Sequence changes in a minibinder against an Actinomycetes thioredoxin domain-containing protein

The target was a thioredoxin domain-containing protein from Actinomycetes.

Target sequence: MLYLTSLPELQSAVARQTALVVGCYSDWCPASSQSKPVFERVAAAHQHWACFAKVRTDESPDIAGVLSVTAIPSFYVFRTGRLLDTLRGSVPEARLIDWIRRNLRENAQQQHIA

Starting binder sequence: PSMYDGLVRFLGAQEEQAARIDREFQGEIARLESEGDPEREAETTEAYQNFLPAFGRFRRTVLRAIARAKAAL

All structures, and the effect of every swap on binding, were computed predictions rather than measurements.

Trial 1. The G6→I/Q14→M variant was predicted to bind far more weakly than the starting design, which served as the reference. In the binder's first helix, G6 had only grazed target G65, while Q14 had rested against target W28 and hydrogen-bonded to the backbone of target T70. Methionine lacks glutamine's amide, so loss of that bond was a plausible cause, although the variant could not be placed reliably and the swaps were not separated.

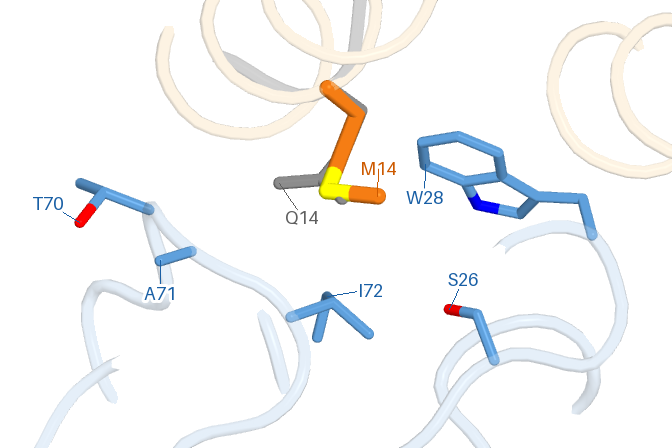
Q14→M overlaid on the reference pose, with the old side chain in gray, the new one in orange and target S26, W28, T70, A71 and I72 in blue. These views use one predicted model apiece and draw its polar contacts as dashes; only those that persist from model to model count as bonds in the text.

Trial 2. Modelled next was V8→T/A13→P/Q14→M, which appeared to impair binding severely. All three positions lay in the first helix, where V8 had made no lasting target contact and A13 had touched target T70. No dependable complex emerged. The swap shared with trial 1 again suggested a need for the Q14 amide, without excluding effects from the other two.

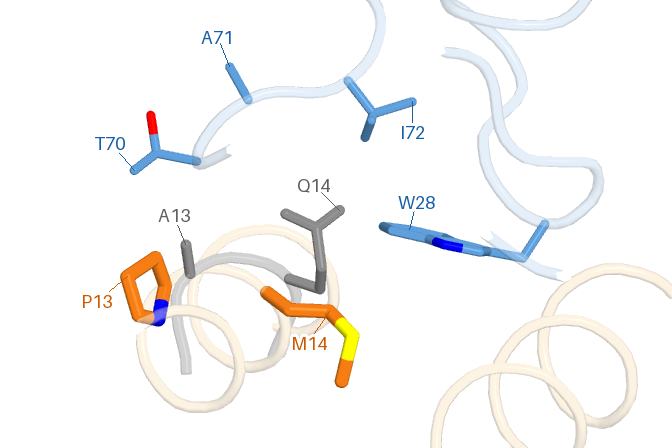
Q14→M and A13→P overlaid on the reference pose, beside target W28, T70, A71 and I72.

Trial 3. With Q14→M/E46→R, the binder was predicted to hold the target far less firmly, and its position became uncertain. E46, in the second helix, had no regular contact with the target. The likelier cause was therefore the removal of the hydrogen bond from binder Q14 to target T70, though the charge reversal could have acted indirectly.

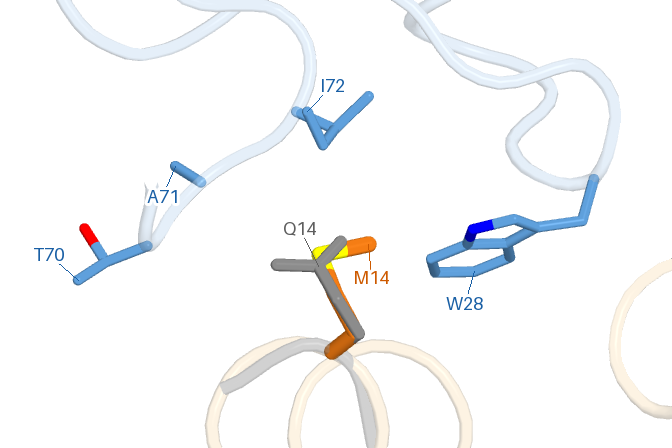
Q14→M superimposed on the reference pose, with target W28, T70, A71 and I72.

Trial 4. The A18→V/F55→M form gripped the target far less tightly in the prediction, with no well-defined placement. Binder A18 and F55 had both met target W28, from the first and second helices respectively. A branched valine may have crowded the tryptophan, or a flexible methionine may have supported its flat ring less well than phenylalanine had.

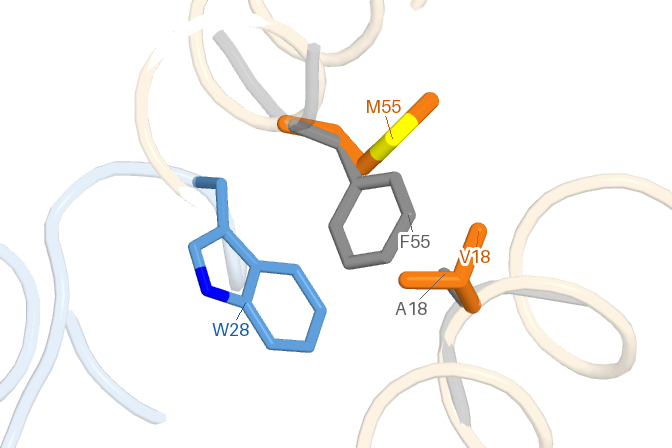
A18→V and F55→M beside target W28.

Trial 5. Against the reference, the M3→Y/L7→K/A18→V variant was computed to bind far more weakly. In the first helix, M3 had contacted target L7, D62 and V66, the binder's own L7 had covered target P61, and A18 had adjoined target W28. The new contacts could not be established. Charged lysine seemed a poor partner for a nonpolar proline ring, but added bulk at binder position 3 or 18 could also have interfered.

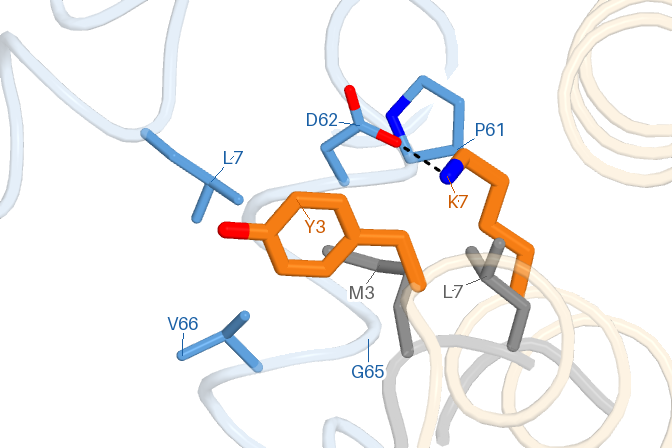
Binder swaps M3→Y and L7→K near target L7, P61, D62, G65 and V66.

Trial 6. When R9→G/F10→W/T61→D was modelled, binding appeared greatly impaired and no credible arrangement was found. Binder F10 had nestled against target T57, A64 and V69, whereas R9 had only brushed target S68, and binder T61 had skimmed target D58 and P61. Tryptophan may have been too large for the F10 site, glycine may have loosened the first helix, and aspartate may have repelled target D58.

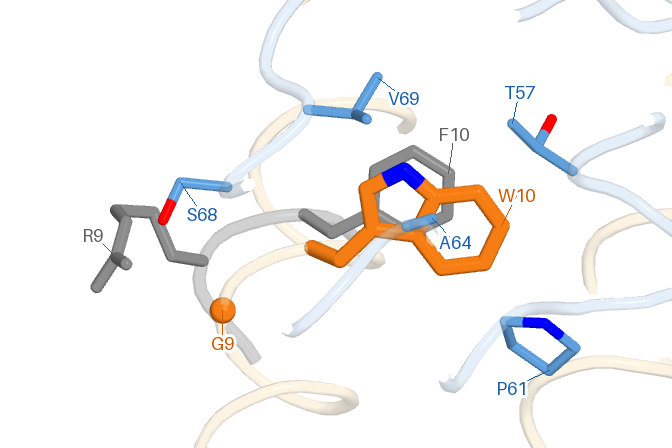
F10→W and R9→G with target T57, P61, A64, S68 and V69.

Trial 7. With Q14→F/F55→Y, the binder was expected to hold the target much less firmly. Both original residues had bordered target W28, but their replacements could not be located with confidence. Phenylalanine, like methionine, cannot reproduce the Q14 hydrogen bond to target T70. The added tyrosine hydroxyl may also have lacked room or a polar partner.

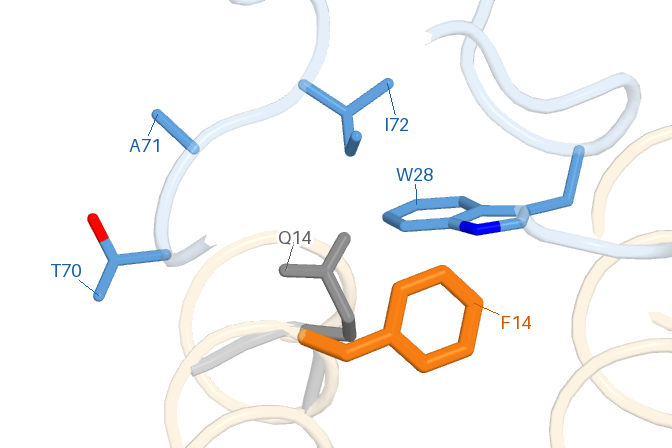
Q14→F laid over the reference pose, near target W28, T70, A71 and I72.

Trial 8. The L7→F/F55→N form had a far looser predicted grip on the target and no settled binding mode. Binder L7 had lain against target P61, where a rigid ring may have fitted less well than leucine. At binder position 55, small, polar asparagine would have offered target W28 much less nonpolar surface. Either swap could have accounted for the loss.

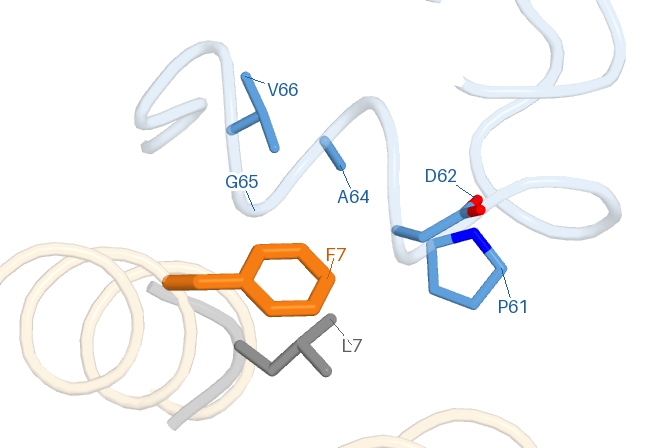
Binder L7→F overlaid on the reference pose, with target P61, D62, A64, G65 and V66.

Trial 9. Relative to the reference, the Q17→E/F55→N/T61→I variant was predicted to bind far more weakly, with its contacts unresolved. Binder Q17, in the first helix, had leaned on target W28 and hydrogen-bonded to the backbone of target I72. Glutamate has a similar shape, but its charged side chain cannot donate a hydrogen bond, which may have mattered here. The variant also lost the F55 ring and altered the marginal contact at binder T61, so no single cause could be assigned.

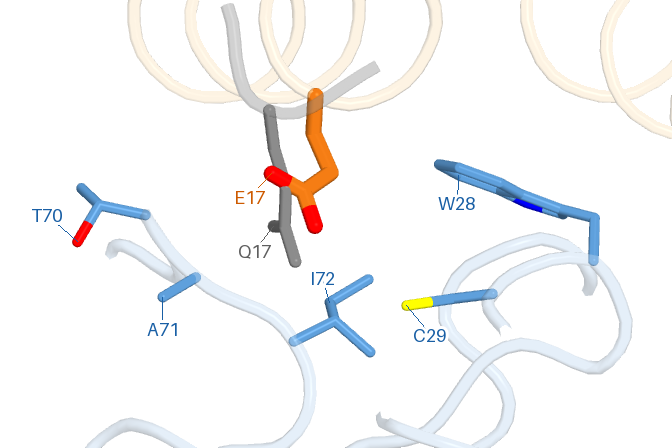
Q17→E beside target W28, C29, T70, A71 and I72.

Trial 10. The modelled combination M3→K/L7→K/T61→W appeared to weaken binding sharply and gave no trustworthy complex. Binder M3 and L7 had supplied hydrophobic contact along target P61, D62 and V66, and any attraction between the lysines and target D62 was apparently insufficient compensation. A bulky tryptophan at binder position 61, where threonine had scarcely reached target D58 and P61, may have added crowding.

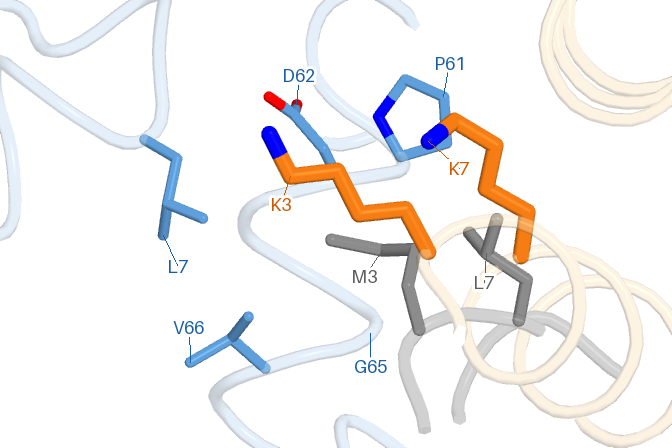
Binder L7→K and M3→K alongside target L7, P61, D62, G65 and V66.

Trial 11. With G6→D/A13→D/E43→R, the binder held the target far less firmly in the model and could not be positioned reliably. Binder G6 had sat near target G65 and A13 against target T70, while E43 had no consistent contact. The aspartates may have been costly because a charge at an interface gives up favorable contact with water, and neither target residue offered an opposite charge.

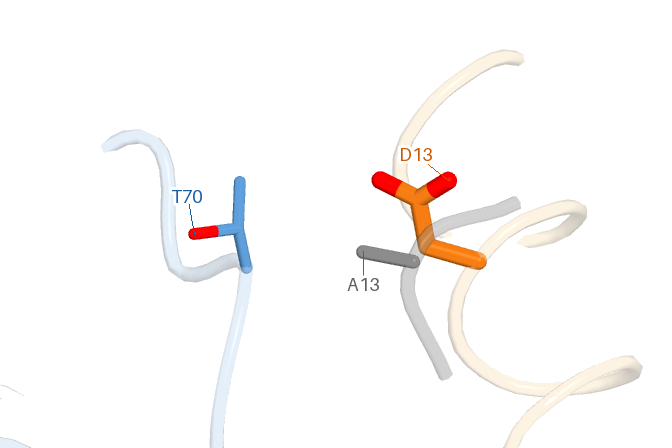
A13→D next to target T70.

Trial 12. The A13→P/I21→V form was predicted to grip the target more tightly, and it became the reference. In the first helix, P13 kept alanine's contact with target T70, while the shorter V21 met target P30 instead of W28. Valine may have allowed a better fit around this target loop, and proline, although it often disrupts helices, was accommodated. Neither swap could be credited alone, but proline now seemed an unlikely explanation for trial 2.

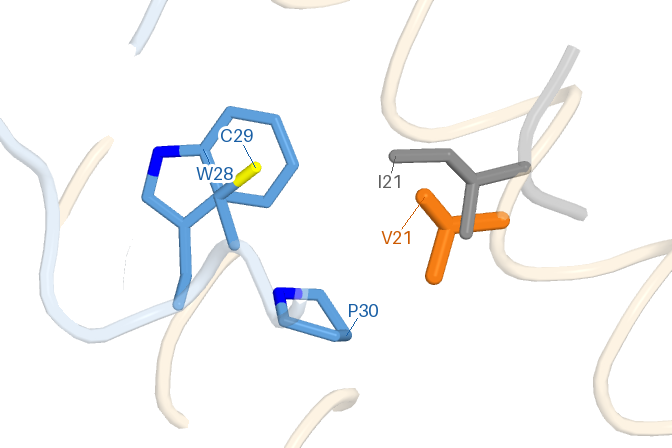
I21→V with target W28, C29 and P30.

Trial 13. Compared with the new reference, the P13→Q/F55→I/F58→D variant was computed to bind far more weakly, without a clear placement. Binder P13 had touched target T70, F55 and F58 had flanked target W28, and F58 had also reached target D58. Removing both rings probably stripped away much of the tryptophan's support, and the new aspartate may have been repelled by target D58.

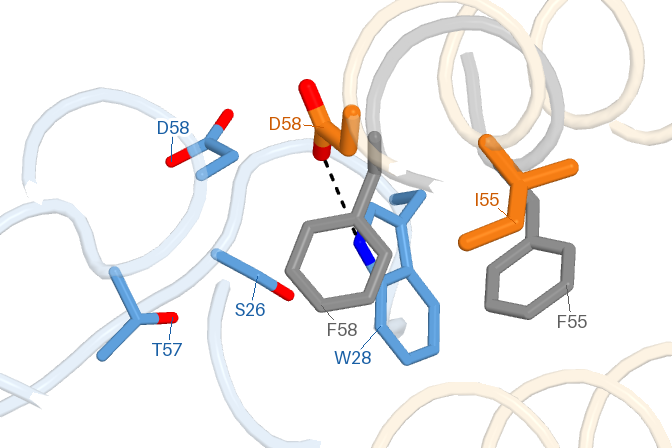
F58→D and F55→I near target S26, W28, T57 and D58.

Trial 14. Modelling R40→K/T44→V appeared to leave binding essentially unaffected, and the swaps were not kept. Neither of these second-helix positions engaged the target persistently before or after the change, consistent with a neutral result.

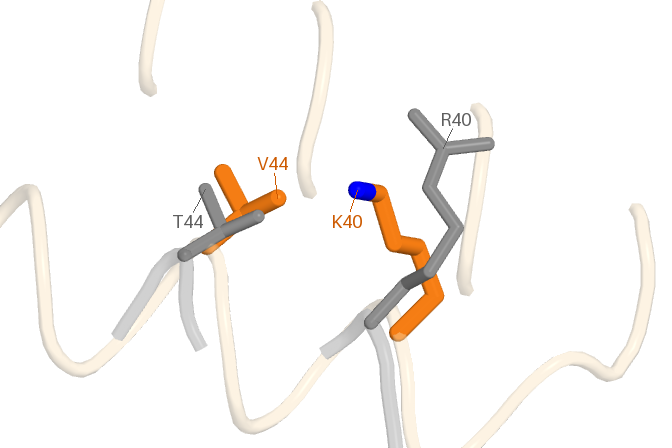
R40→K and T44→V, with no target residue near enough to be drawn.

Trial 15. With F10→L/Q17→M, the binder's predicted hold on the target was far less firm, and its orientation was uncertain. Leucine remained hydrophobic but may have underfilled the space against target T57, A64 and V69. Methionine could not replace the amide that had linked binder Q17 to the backbone of target I72. These readings agreed with trials 6 and 9, although neither position had been changed alone.

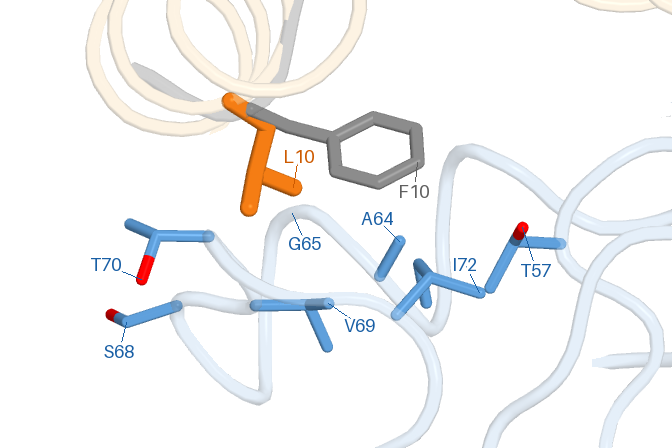
F10→L superimposed on the reference pose, among target residues including T57, A64 and V69.

Trial 16. The G6→I/E16→R/A71→R form gripped the target more tightly in the prediction and was carried forward as the reference. Where glycine had hardly met target G65, binder I6 lay against both G65 and V66, and binder F10 gained contact with target P61. Binder positions 16 and 71 remained without stable target contacts. The added nonpolar contact was the most direct explanation, though the arginines may have contributed through overall charge. The result also argued against isoleucine as the cause of the loss in trial 1.

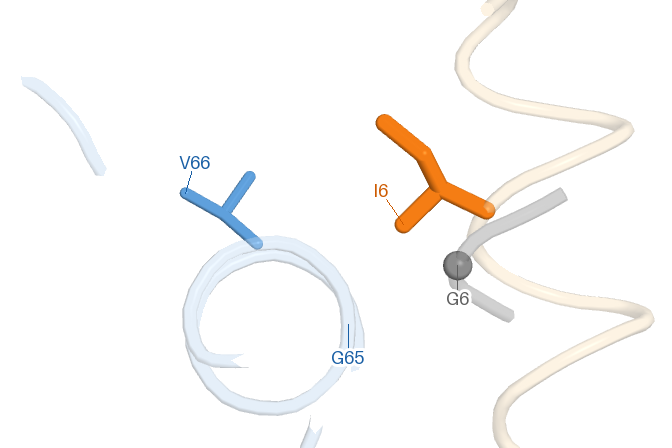
G6→I beside target G65 and V66.

Trial 17. Set against that reference, the D5→E/Q14→M/R40→K variant was predicted to bind far more weakly and was discarded. Its bound position was unclear. The swaps at binder D5 and R40 preserved charge at sites with no sustained target contact, and R40→K had been part of the neutral pair in trial 14. Loss of the bond from binder Q14 to the backbone of target T70 was again the most probable cause.

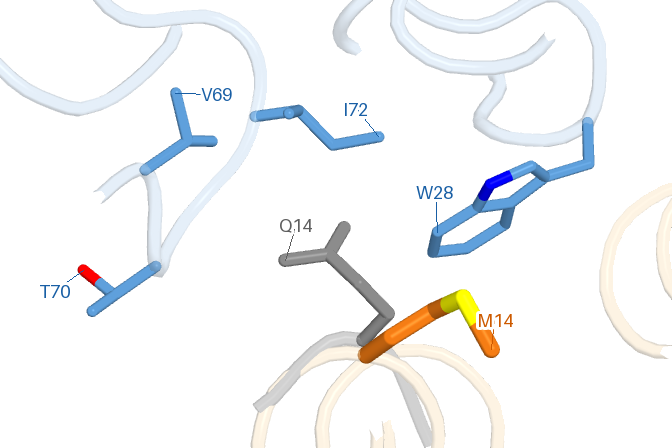
Q14→M laid over the reference pose, with target W28, V69, T70 and I72.

The best design came from trial 16. It carried G6→I/A13→P/E16→R/I21→V/A71→R, had a confidently modelled interface and was predicted to bind more tightly than the starting design.

Final binder sequence: PSMYDILVRFLGPQERQAARVDREFQGEIARLESEGDPEREAETTEAYQNFLPAFGRFRRTVLRAIARAKRAL

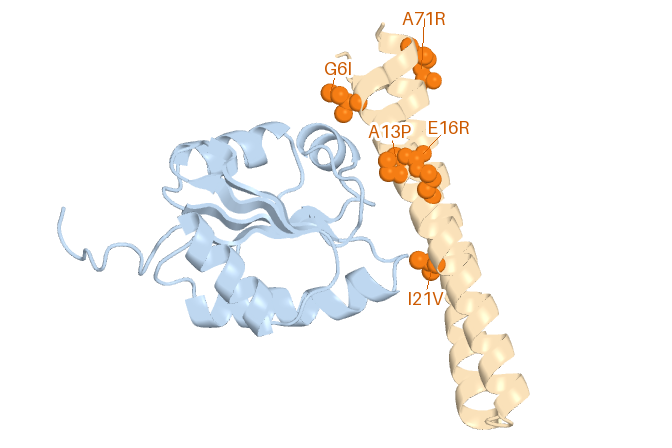
The whole final complex, with the target in pale blue, the binder in pale orange and side chains that differ from the start as orange spheres.

The predictions favored a binder that surrounded target W28 with nonpolar side chains and hydrogen-bonded to the nearby loop backbone. Aromatic binder residues F51, F55 and F58 and the small A18 and A54 formed the setting for the tryptophan. Glutamines at binder positions 14 and 17 supplied amides for the backbone of target T70 and I72. Compact binder P13 and V21 met target T70 and P30 respectively, with binder F25 also resting on P30.

Along the target helix containing P61 to V66, the predictions favored hydrophobic residues of matched size. Binder F10 sat against target T57, P61, A64 and V69, and binder L7 and V62 covered target P61. Binder I6 extended the interface over target G65 and V66, while binder M3 reached target D62.

The changes to avoid, on these predictions, were replacing either glutamine, resizing F10, enlarging A18, substituting F55 or F58, and introducing charge at binder positions 3, 6, 7 or 13. Because every trial combined swaps, each of these preferences remained an inference, with the strongest support for keeping Q14.